# Designing a nanobody against a carboxypeptidase regulatory-like domain

The target is a carboxypeptidase regulatory-like domain-containing protein from Xanthomonadales: MLHRRRLATLLLCSVLGAGSAHAQSSTLIGTTSDASTHEPLAGVRMTARGANGGTPTTVATDSSGNYRLTDLAPGTYTLQWDKPGYFTFVRADVQVRPNRTLRVNTELLPMAQSD

The starting binder is a 121-residue nanobody (VHH): EVQLVESGGGLVQAGGFLRLSCELRGSTLSSGFTAWFRQAPGKEREFVAGMSSGTYYSEFVKGRFTISRDNAKSTVYLQMSSLKPEDTAIYFCARSPSSRVYPGPSYFDYWGRGTQVTVSS

This is the structural model for those sequences.
């Protein structure tokens, strides 16, 4: 008669529920328009460059001149707007607060002048 | 009376740097639009950079120049780096008290006399 030896392995495992850590994220929105006509500008490239490094994030304005950038980490940003035919516009030292929506509306100066 | 006084021009080698200053006398910088223009021999005066609630740059700047201000000194600066021979020009400071501005020279009410920048190869 062979006795079954069972080795009891003490599994020290408490299954704790997932922690309630929530990533803080922020949203940047705004409109971009022509400074001379006040008409909305589509296809304006807005680039957000964080002071903490990382890859700059780029979005474009829609047909109504609106842009939206979600899931933005809190911090200090330099924002840049580019469109062919317009001077580059820059906003430095933009403070993005945790879990907030920041609105930055801009006007771009056209390079071409009437006549 | 409002007066703009440029300074900081000179001769510099390619790849060098200069800081231009534009002192505003007889008014404050708290509002309006202040800009730098340049004019090379035989060329029209062209917009370089401007400042209001933010900063505007011509495409040819390509990150080489930075406009800034010191409101306590009533002074606007143009920090120029990575200078090229094609940057050789007379640099003018211009100002409009209006918050609504166009980049053309005719929209500016006040002009400085200019400062020469010469970039040698």
């Amino acid at each position: 008669m062979l006795h079954r030896r069972r080795l009891a392995t003490l599994l020290l495992c408490s299954v704790l529920g997932a922690g309630s850590a929530h990533a803080q994220s922020s949203t940047l929105i705004g409109t971009t328009s022509d400074a001379s006509t006040h008409e909305p500008l589509a296809g304006v490239r807005m680039t957000a460059r964080g002071a903490n490094g990382g890859t700059p994030t780029t979005v474009a304005t829609d047909s109504s001149g609106n842009y939206r950038l979600t899931d933005l980490a809190p911090g200090t940003y330099t924002l840049q707007w580019d469109k062919p035919g317009y001077f580059t516009f820059v906003r430095a030292d933009v403070q993005v607060r945790p879990n907030r929506t920041l609105r930055v509306n801009t006007e771009l100066l056209p390079m071409a002048q009437s006549d | 009376e409002v007066q703009l006084v440029e300074s900081g021009g000179g001769l510099v080698q390619a790849g060098g740097f200069l800081r231009l200053s534009c002192e505003l006398r007889g008014s404050t910088l708290s509002s309006g639009f202040t800009a730098w223009f340049r004019q090379a021999p035989g060329k029209e005066r062209e917009f370089v950079a401007g400042m209001s609630s933010g900063t505007y740059y011509s495409e040819f700047v390509k990150g080489r120049f930075t406009i800034s201000r010191d409101n306590a000194k009533s002074t606007v600066y143009l920090q120029m780096s990575s200078l090229k021979p094609e940057d050789t020009a007379i640099y003018f400071c211009a100002r409009s008290p209006s918050s609504r501005v166009y980049p053309g020279p005719s929209y500016f009410d006040y002009w400085g006399r200019g400062t020469q920048v010469t970039v040698s190869s």

The site combines a strand face of the target, including T88, F89, V90 and E107, with loop residues such as A35, S36, H38, F87 and L109. Binder T55 and Y57 in CDR2 form backbone hydrogen bonds with target V90 and T88, while binder Y56 lies against target F89 and L109. From CDR3, R100 and Y102 reach the target's A35–H38 loop. Numbering is sequential along each chain, not an antibody scheme.

All structures and binding changes here are computed, not measured. Each step makes substitutions in the reference, meaning the best design so far, and is compared with it.

## Step 1: P103→S

Modeling suggests that, with P103→S, the binder gains a great deal of affinity. The CDR3 proline rests against target F87 and L109. Serine keeps the F87 contact and trades L109 for a hydrogen bond to the backbone of target P110, which proline's side chain cannot make. Elsewhere, binder Y56 picks up target L108, and binder S106 hydrogen-bonds to target D115. A small polar residue probably lets the loop settle better here. This becomes the reference.

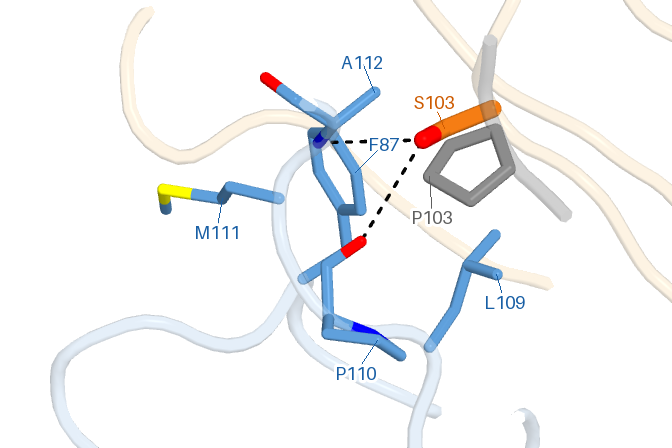
P103→S near target F87, L109 and P110, with the old side chain in gray, the new one in orange and target residues in blue. Dashes in these pictures mark polar contacts in a single prediction; some don't hold up in repeat predictions, and the text doesn't count them.

## Step 2: G104→N

The binder bearing G104→N is predicted to engage the target more tightly than the reference does. This CDR3 glycine has no consistent contact, and asparagine only grazes target Q113. Binder framework residue F47 gains packing against target L109, while the S106 bond to target D115 disappears. With so little direct contact, the benefit may come from restraining a flexible loop. N104 is carried forward.

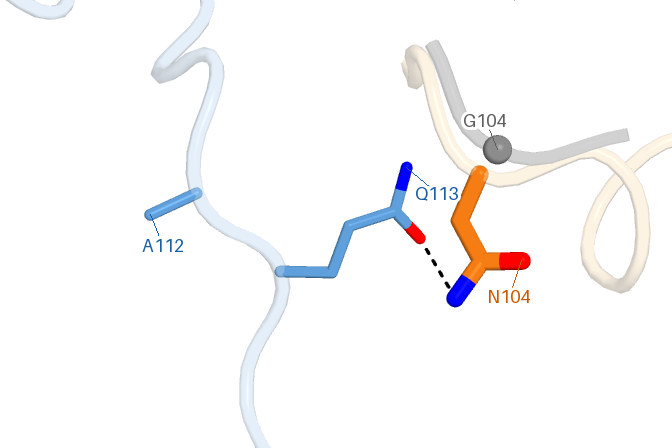
G104→N beside target A112 and Q113.

## Step 3: T55→L/Y56→W

Taken together, T55→L/Y56→W appear in the model to disfavor binding strongly. Leucine keeps the backbone pairing with target V90 but lacks threonine's additional hydrogen bond to it. Tryptophan still covers target F89, L108 and L109, but it merely presses against E107, where tyrosine hydrogen-bonds to the backbone. Binder F47 also loses target L109. Extra bulk may be a poor trade for polar bonds in this part of CDR2, though neither substitution is isolated. Both are dropped.

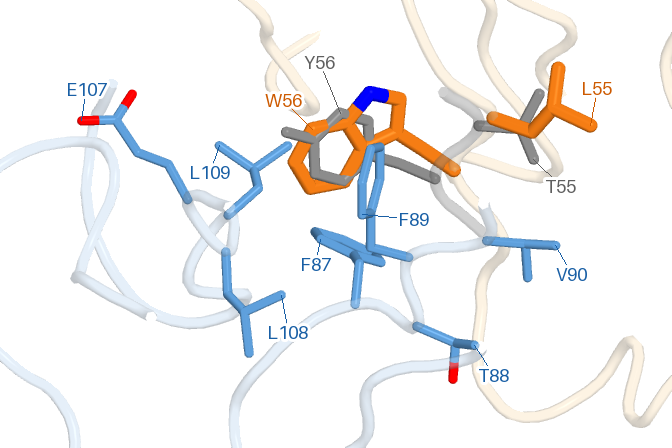
T55→L/Y56→W with target F89, V90 and E107–L109.

## Step 4: S103→Y

In the S103→Y variant, predicted recognition of the target is much poorer. In the current reference, serine touches target F87 and bonds through its own backbone to Q113. Tyrosine spreads over F87 and the P110–Q113 stretch, hydrogen-bonding to the backbone of A112 and Q113, while binder F47 loses target L109. The added contacts do not pay off, perhaps because accommodating the ring disturbs the surrounding fit. Serine stays.

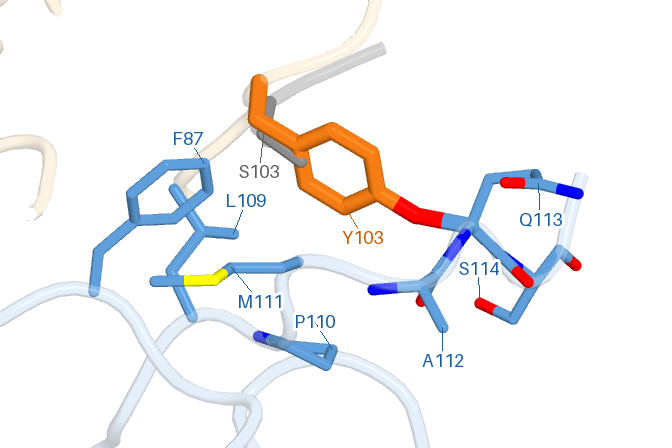
S103→Y against target F87 and L109–S114.

## Step 5: Y102→L/P105→R

When Y102→L/P105→R is applied, predicted binding weakens. In CDR3, Y102 only brushes target L109, whereas leucine packs against target S36. Neither proline nor arginine at 105 makes a lasting contact, and binder F47 again loses target L109. Removing a proline could loosen the loop, but the two effects cannot be separated. The reference is unchanged.

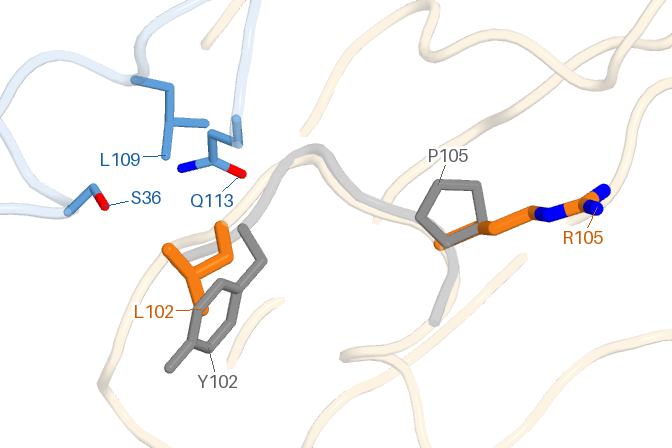
Y102→L/P105→R with target S36, L109 and Q113.

## Step 6: G54→P

G54→P is predicted to leave the binder far less able to bind. This CDR2 glycine skims target F89, V90 and R91, just before the binder segment that pairs with the target strand. The proline variant has no reliable modeled pose, so its contacts are unknown. The position may need glycine's small size or its backbone freedom, and proline offers neither. Glycine is kept.

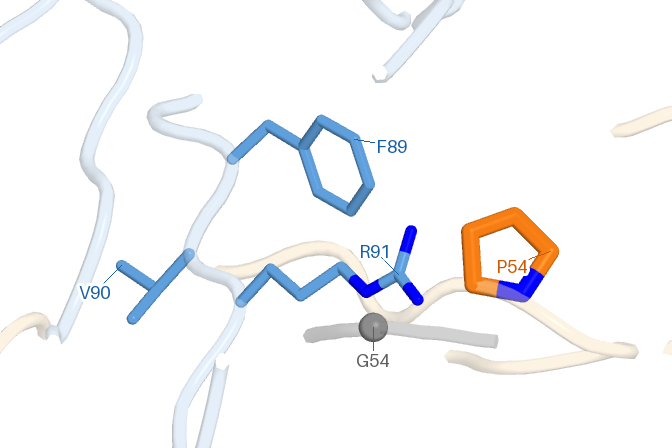
G54→P next to target F89, V90 and R91.

## Step 7: T55→V

Modeling suggests that the binder roughly retains its affinity upon T55→V. Valine is close to threonine in shape but has no hydroxyl. It keeps the backbone pairing with target V90 and replaces the additional hydrogen bond with packing on that residue. The hydroxyl therefore seems dispensable, which makes its loss an unlikely explanation for step 3. The reference keeps threonine.

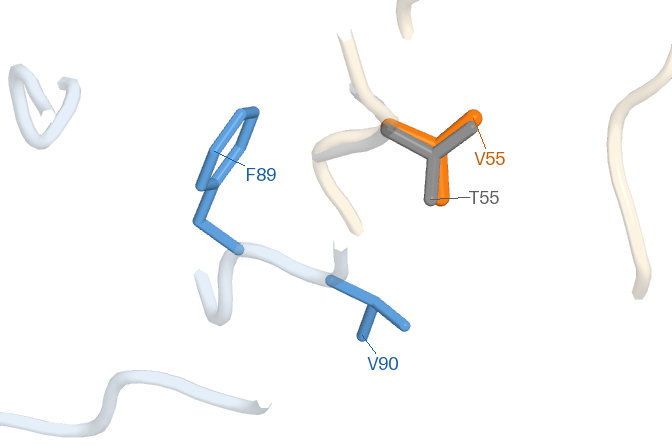
T55→V beside target F89 and V90.

## Step 8: G54→L

The binder bearing G54→L is expected to engage the target far less tightly than the reference does. Where glycine lightly touches target F89–R91, leucine adds a bulky branched side chain, and again no trustworthy pose emerges. Since leucine lacks proline's ring, the difficulty seems broader than one backbone constraint. There may simply be no room for a side chain. The substitution is discarded.

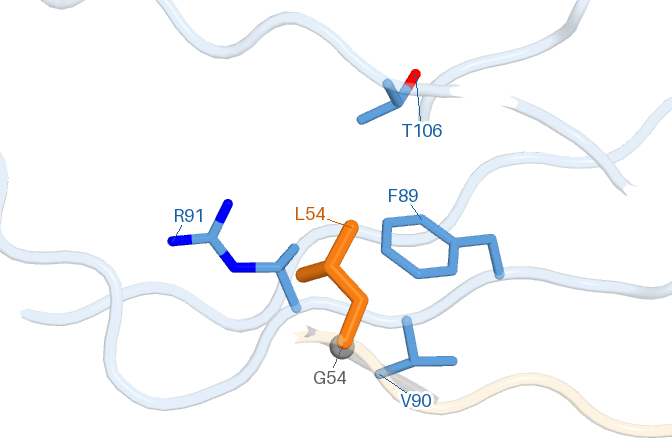
G54→L laid onto the earlier design's pose, near target F89, V90, R91 and T106.

## Step 9: S103→N

Taken on its own, S103→N appears to disfavor binding strongly in the model. Asparagine preserves serine's contact with target F87 and its backbone bond to Q113, then adds packing on L109 and a hydrogen bond to the M111 backbone. These contacts do not explain the loss. Serine now outperforms proline, tyrosine and asparagine, suggesting that small size matters here and polarity is not enough. S103 remains.

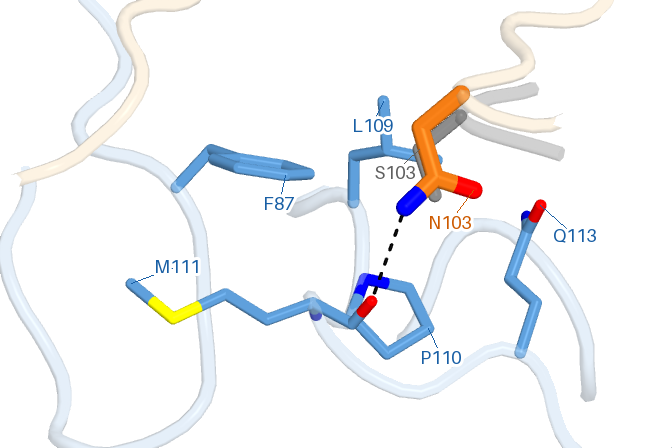
S103→N with target F87, L109, M111 and Q113.

## Step 10: S53→G/R100→E

In the S53→G/R100→E variant, computed recognition of the target is poorer. In CDR2, S53 makes a backbone hydrogen bond to target R91, which fades to a light touch with glycine. In CDR3, arginine grazes target S36, and glutamate grazes H38 instead. The lost bond, added flexibility or charge reversal could each contribute. Neither substitution is kept.

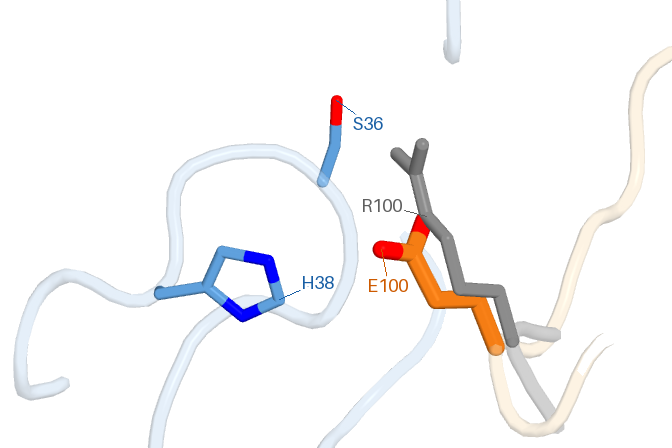
R100→E near target S36 and H38.

## Step 11: T55→G/Y107→H

When T55→G/Y107→H is applied, predicted binding strengthens. Glycine gives up threonine's additional hydrogen bond but retains the backbone pairing with target V90, so that pairing needs no side chain at 55. In CDR3, binder Y107 has no persistent contact, and histidine just reaches target D115. An easier strand fit or a weak polar attraction might help, but neither substitution can take the credit alone. The pair enters the reference.

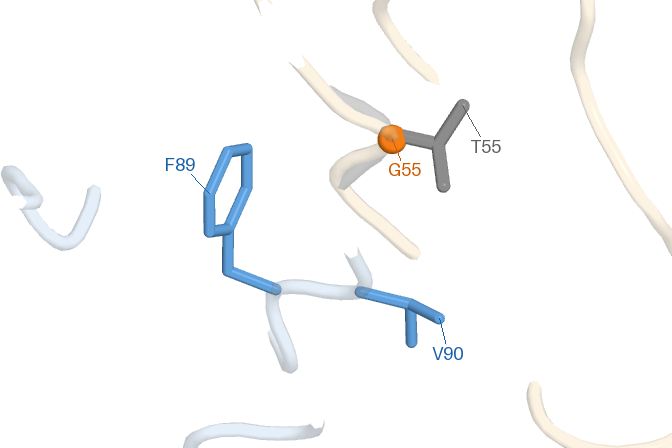
T55→G beside target F89 and V90.

## Step 12: G55→K/Y102→F

The G55→K/Y102→F variant is predicted to be less able to bind. Lysine keeps glycine's backbone pairing with target V90, and phenylalanine brushes target L109 just as tyrosine does. The visible loss is elsewhere: a hydrogen bond that binder R100 makes to the target S36 backbone in this reference. Whether the long charged side chain or the missing hydroxyl is responsible remains unclear. The reference stands.

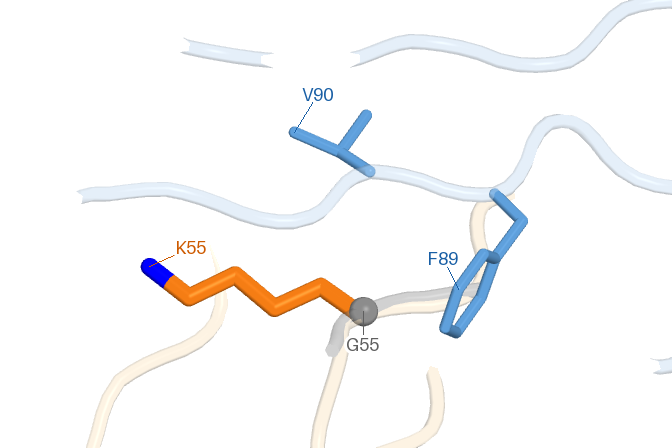
G55→K beside target F89 and V90.

## Step 13: R100→P

Modeling suggests that affinity stays about the same upon R100→P. Arginine's hydrogen bonds to the backbone of target A35 and S36 give way to proline packing on target L109. Binder F33 also gains L109, and binder Y102 settles against target S36. The new packing plausibly offsets the lost bonds, so a positive charge does not seem essential here. Arginine is retained.

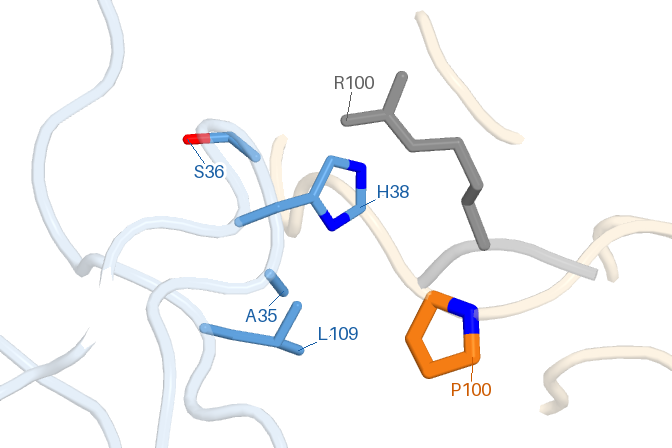
R100→P with target A35, S36, H38 and L109.

## Step 14: S53→N

The binder bearing S53→N is expected to engage the target about as tightly as the reference does. Serine now makes only glancing contact with target F89 and R91, and asparagine does the same. The amide finds no hydrogen-bonding partner on the target, as might be expected at the rim of an interface. The reference is unchanged.

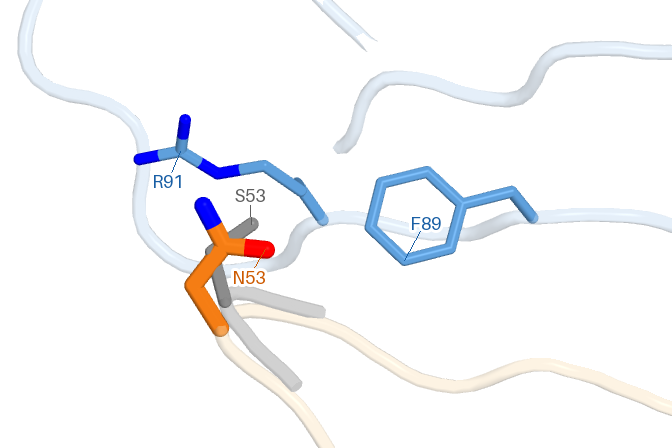
S53→N near target F89 and R91.

## Step 15: G54→S/Y57→F

As a pair, G54→S/Y57→F appear to disfavor binding heavily in the model. Serine skims target F89–R91 as glycine does, but the binder shifts. Y57 pairs its backbone with target T88 and packs on V90, whereas F57 lies against F87, F89 and L109. Binder Y56 takes over the V90 backbone pairing from G55 and packs there, losing target F89 and its bond to E107. Binder F33 gains target L109.

In effect, the strand pairing slips by one residue. Steps 6 and 8 make G54→S a plausible cause, but Y57→F is not tested separately. Both are dropped.

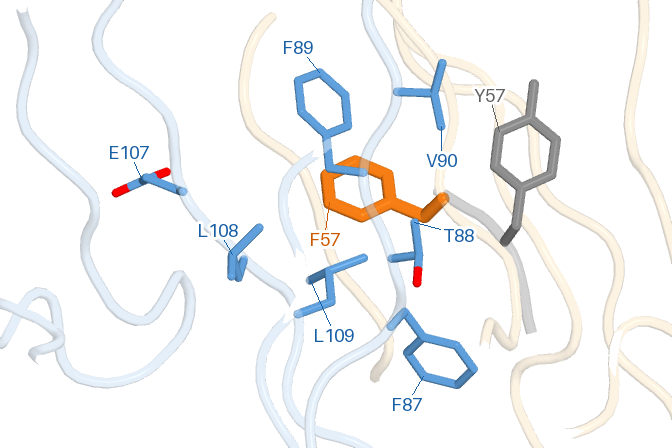
Y57→F with target F87–V90 and E107–L109.

## Step 16: S53→Y

In the S53→Y variant, predicted recognition of the target is essentially intact. Like serine and asparagine, tyrosine makes only marginal contact with target F89 and R91. Even a large ring is tolerated, probably because this side chain points away from the interface. Serine stays.

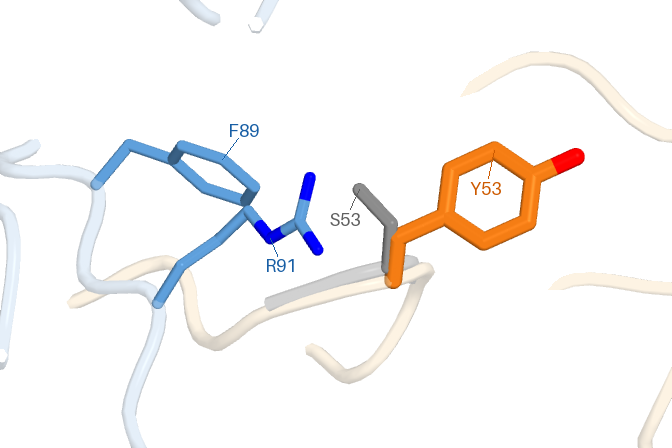
S53→Y near target F89 and R91.

## The resulting design

The best design is the step 11 reference, carrying T55→G/P103→S/G104→N/Y107→H. It is predicted to bind far better than the starting nanobody, and its interface is modeled with confidence.

Its sequence is: EVQLVESGGGLVQAGGFLRLSCELRGSTLSSGFTAWFRQAPGKEREFVAGMSSGGYYSEFVKGRFTISRDNAKSTVYLQMSSLKPEDTAIYFCARSPSSRVYSNPSHFDYWGRGTQVTVSS

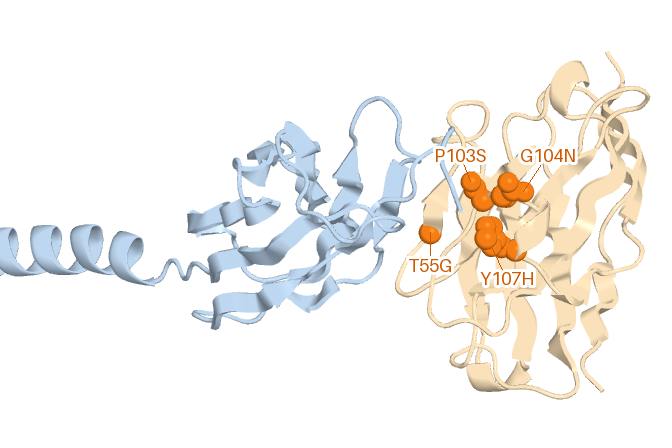
The final complex, with the target in pale blue, the binder in pale orange and side chains that differ from the start as orange spheres.

## What this target wants from a binder

The predictions favor a CDR2 that pairs in register with the target strand, binder 55 with V90 and binder 57 with T88. Keep glycine at 54, since every variant replacing it fares much worse. Glycine, threonine and valine all suit 55, while leucine and lysine appear only in unfavorable pairs. Tyrosine at 56 fits well, covering target F89, L108 and L109 and bonding to the E107 backbone. Tyrosine is also the safer choice at 57.

Around that strand, the models favor covering the hydrophobic target residues F87 and L109. Binder F47 touches both, S58 and S103 meet F87, and V101 meets L109. Framework K62, never varied, adds a salt bridge to target D82 and a hydrogen bond to T88.

In CDR3, the predictions favor serine at 103 and asparagine over glycine at 104, with H107 supported only alongside G55. There is more freedom at 100, which accepts arginine or proline, and at 53 in CDR2, which accepts serine, asparagine or tyrosine. Avoid shifting the strand register or enlarging 103, even when the larger side chain touches more of the target.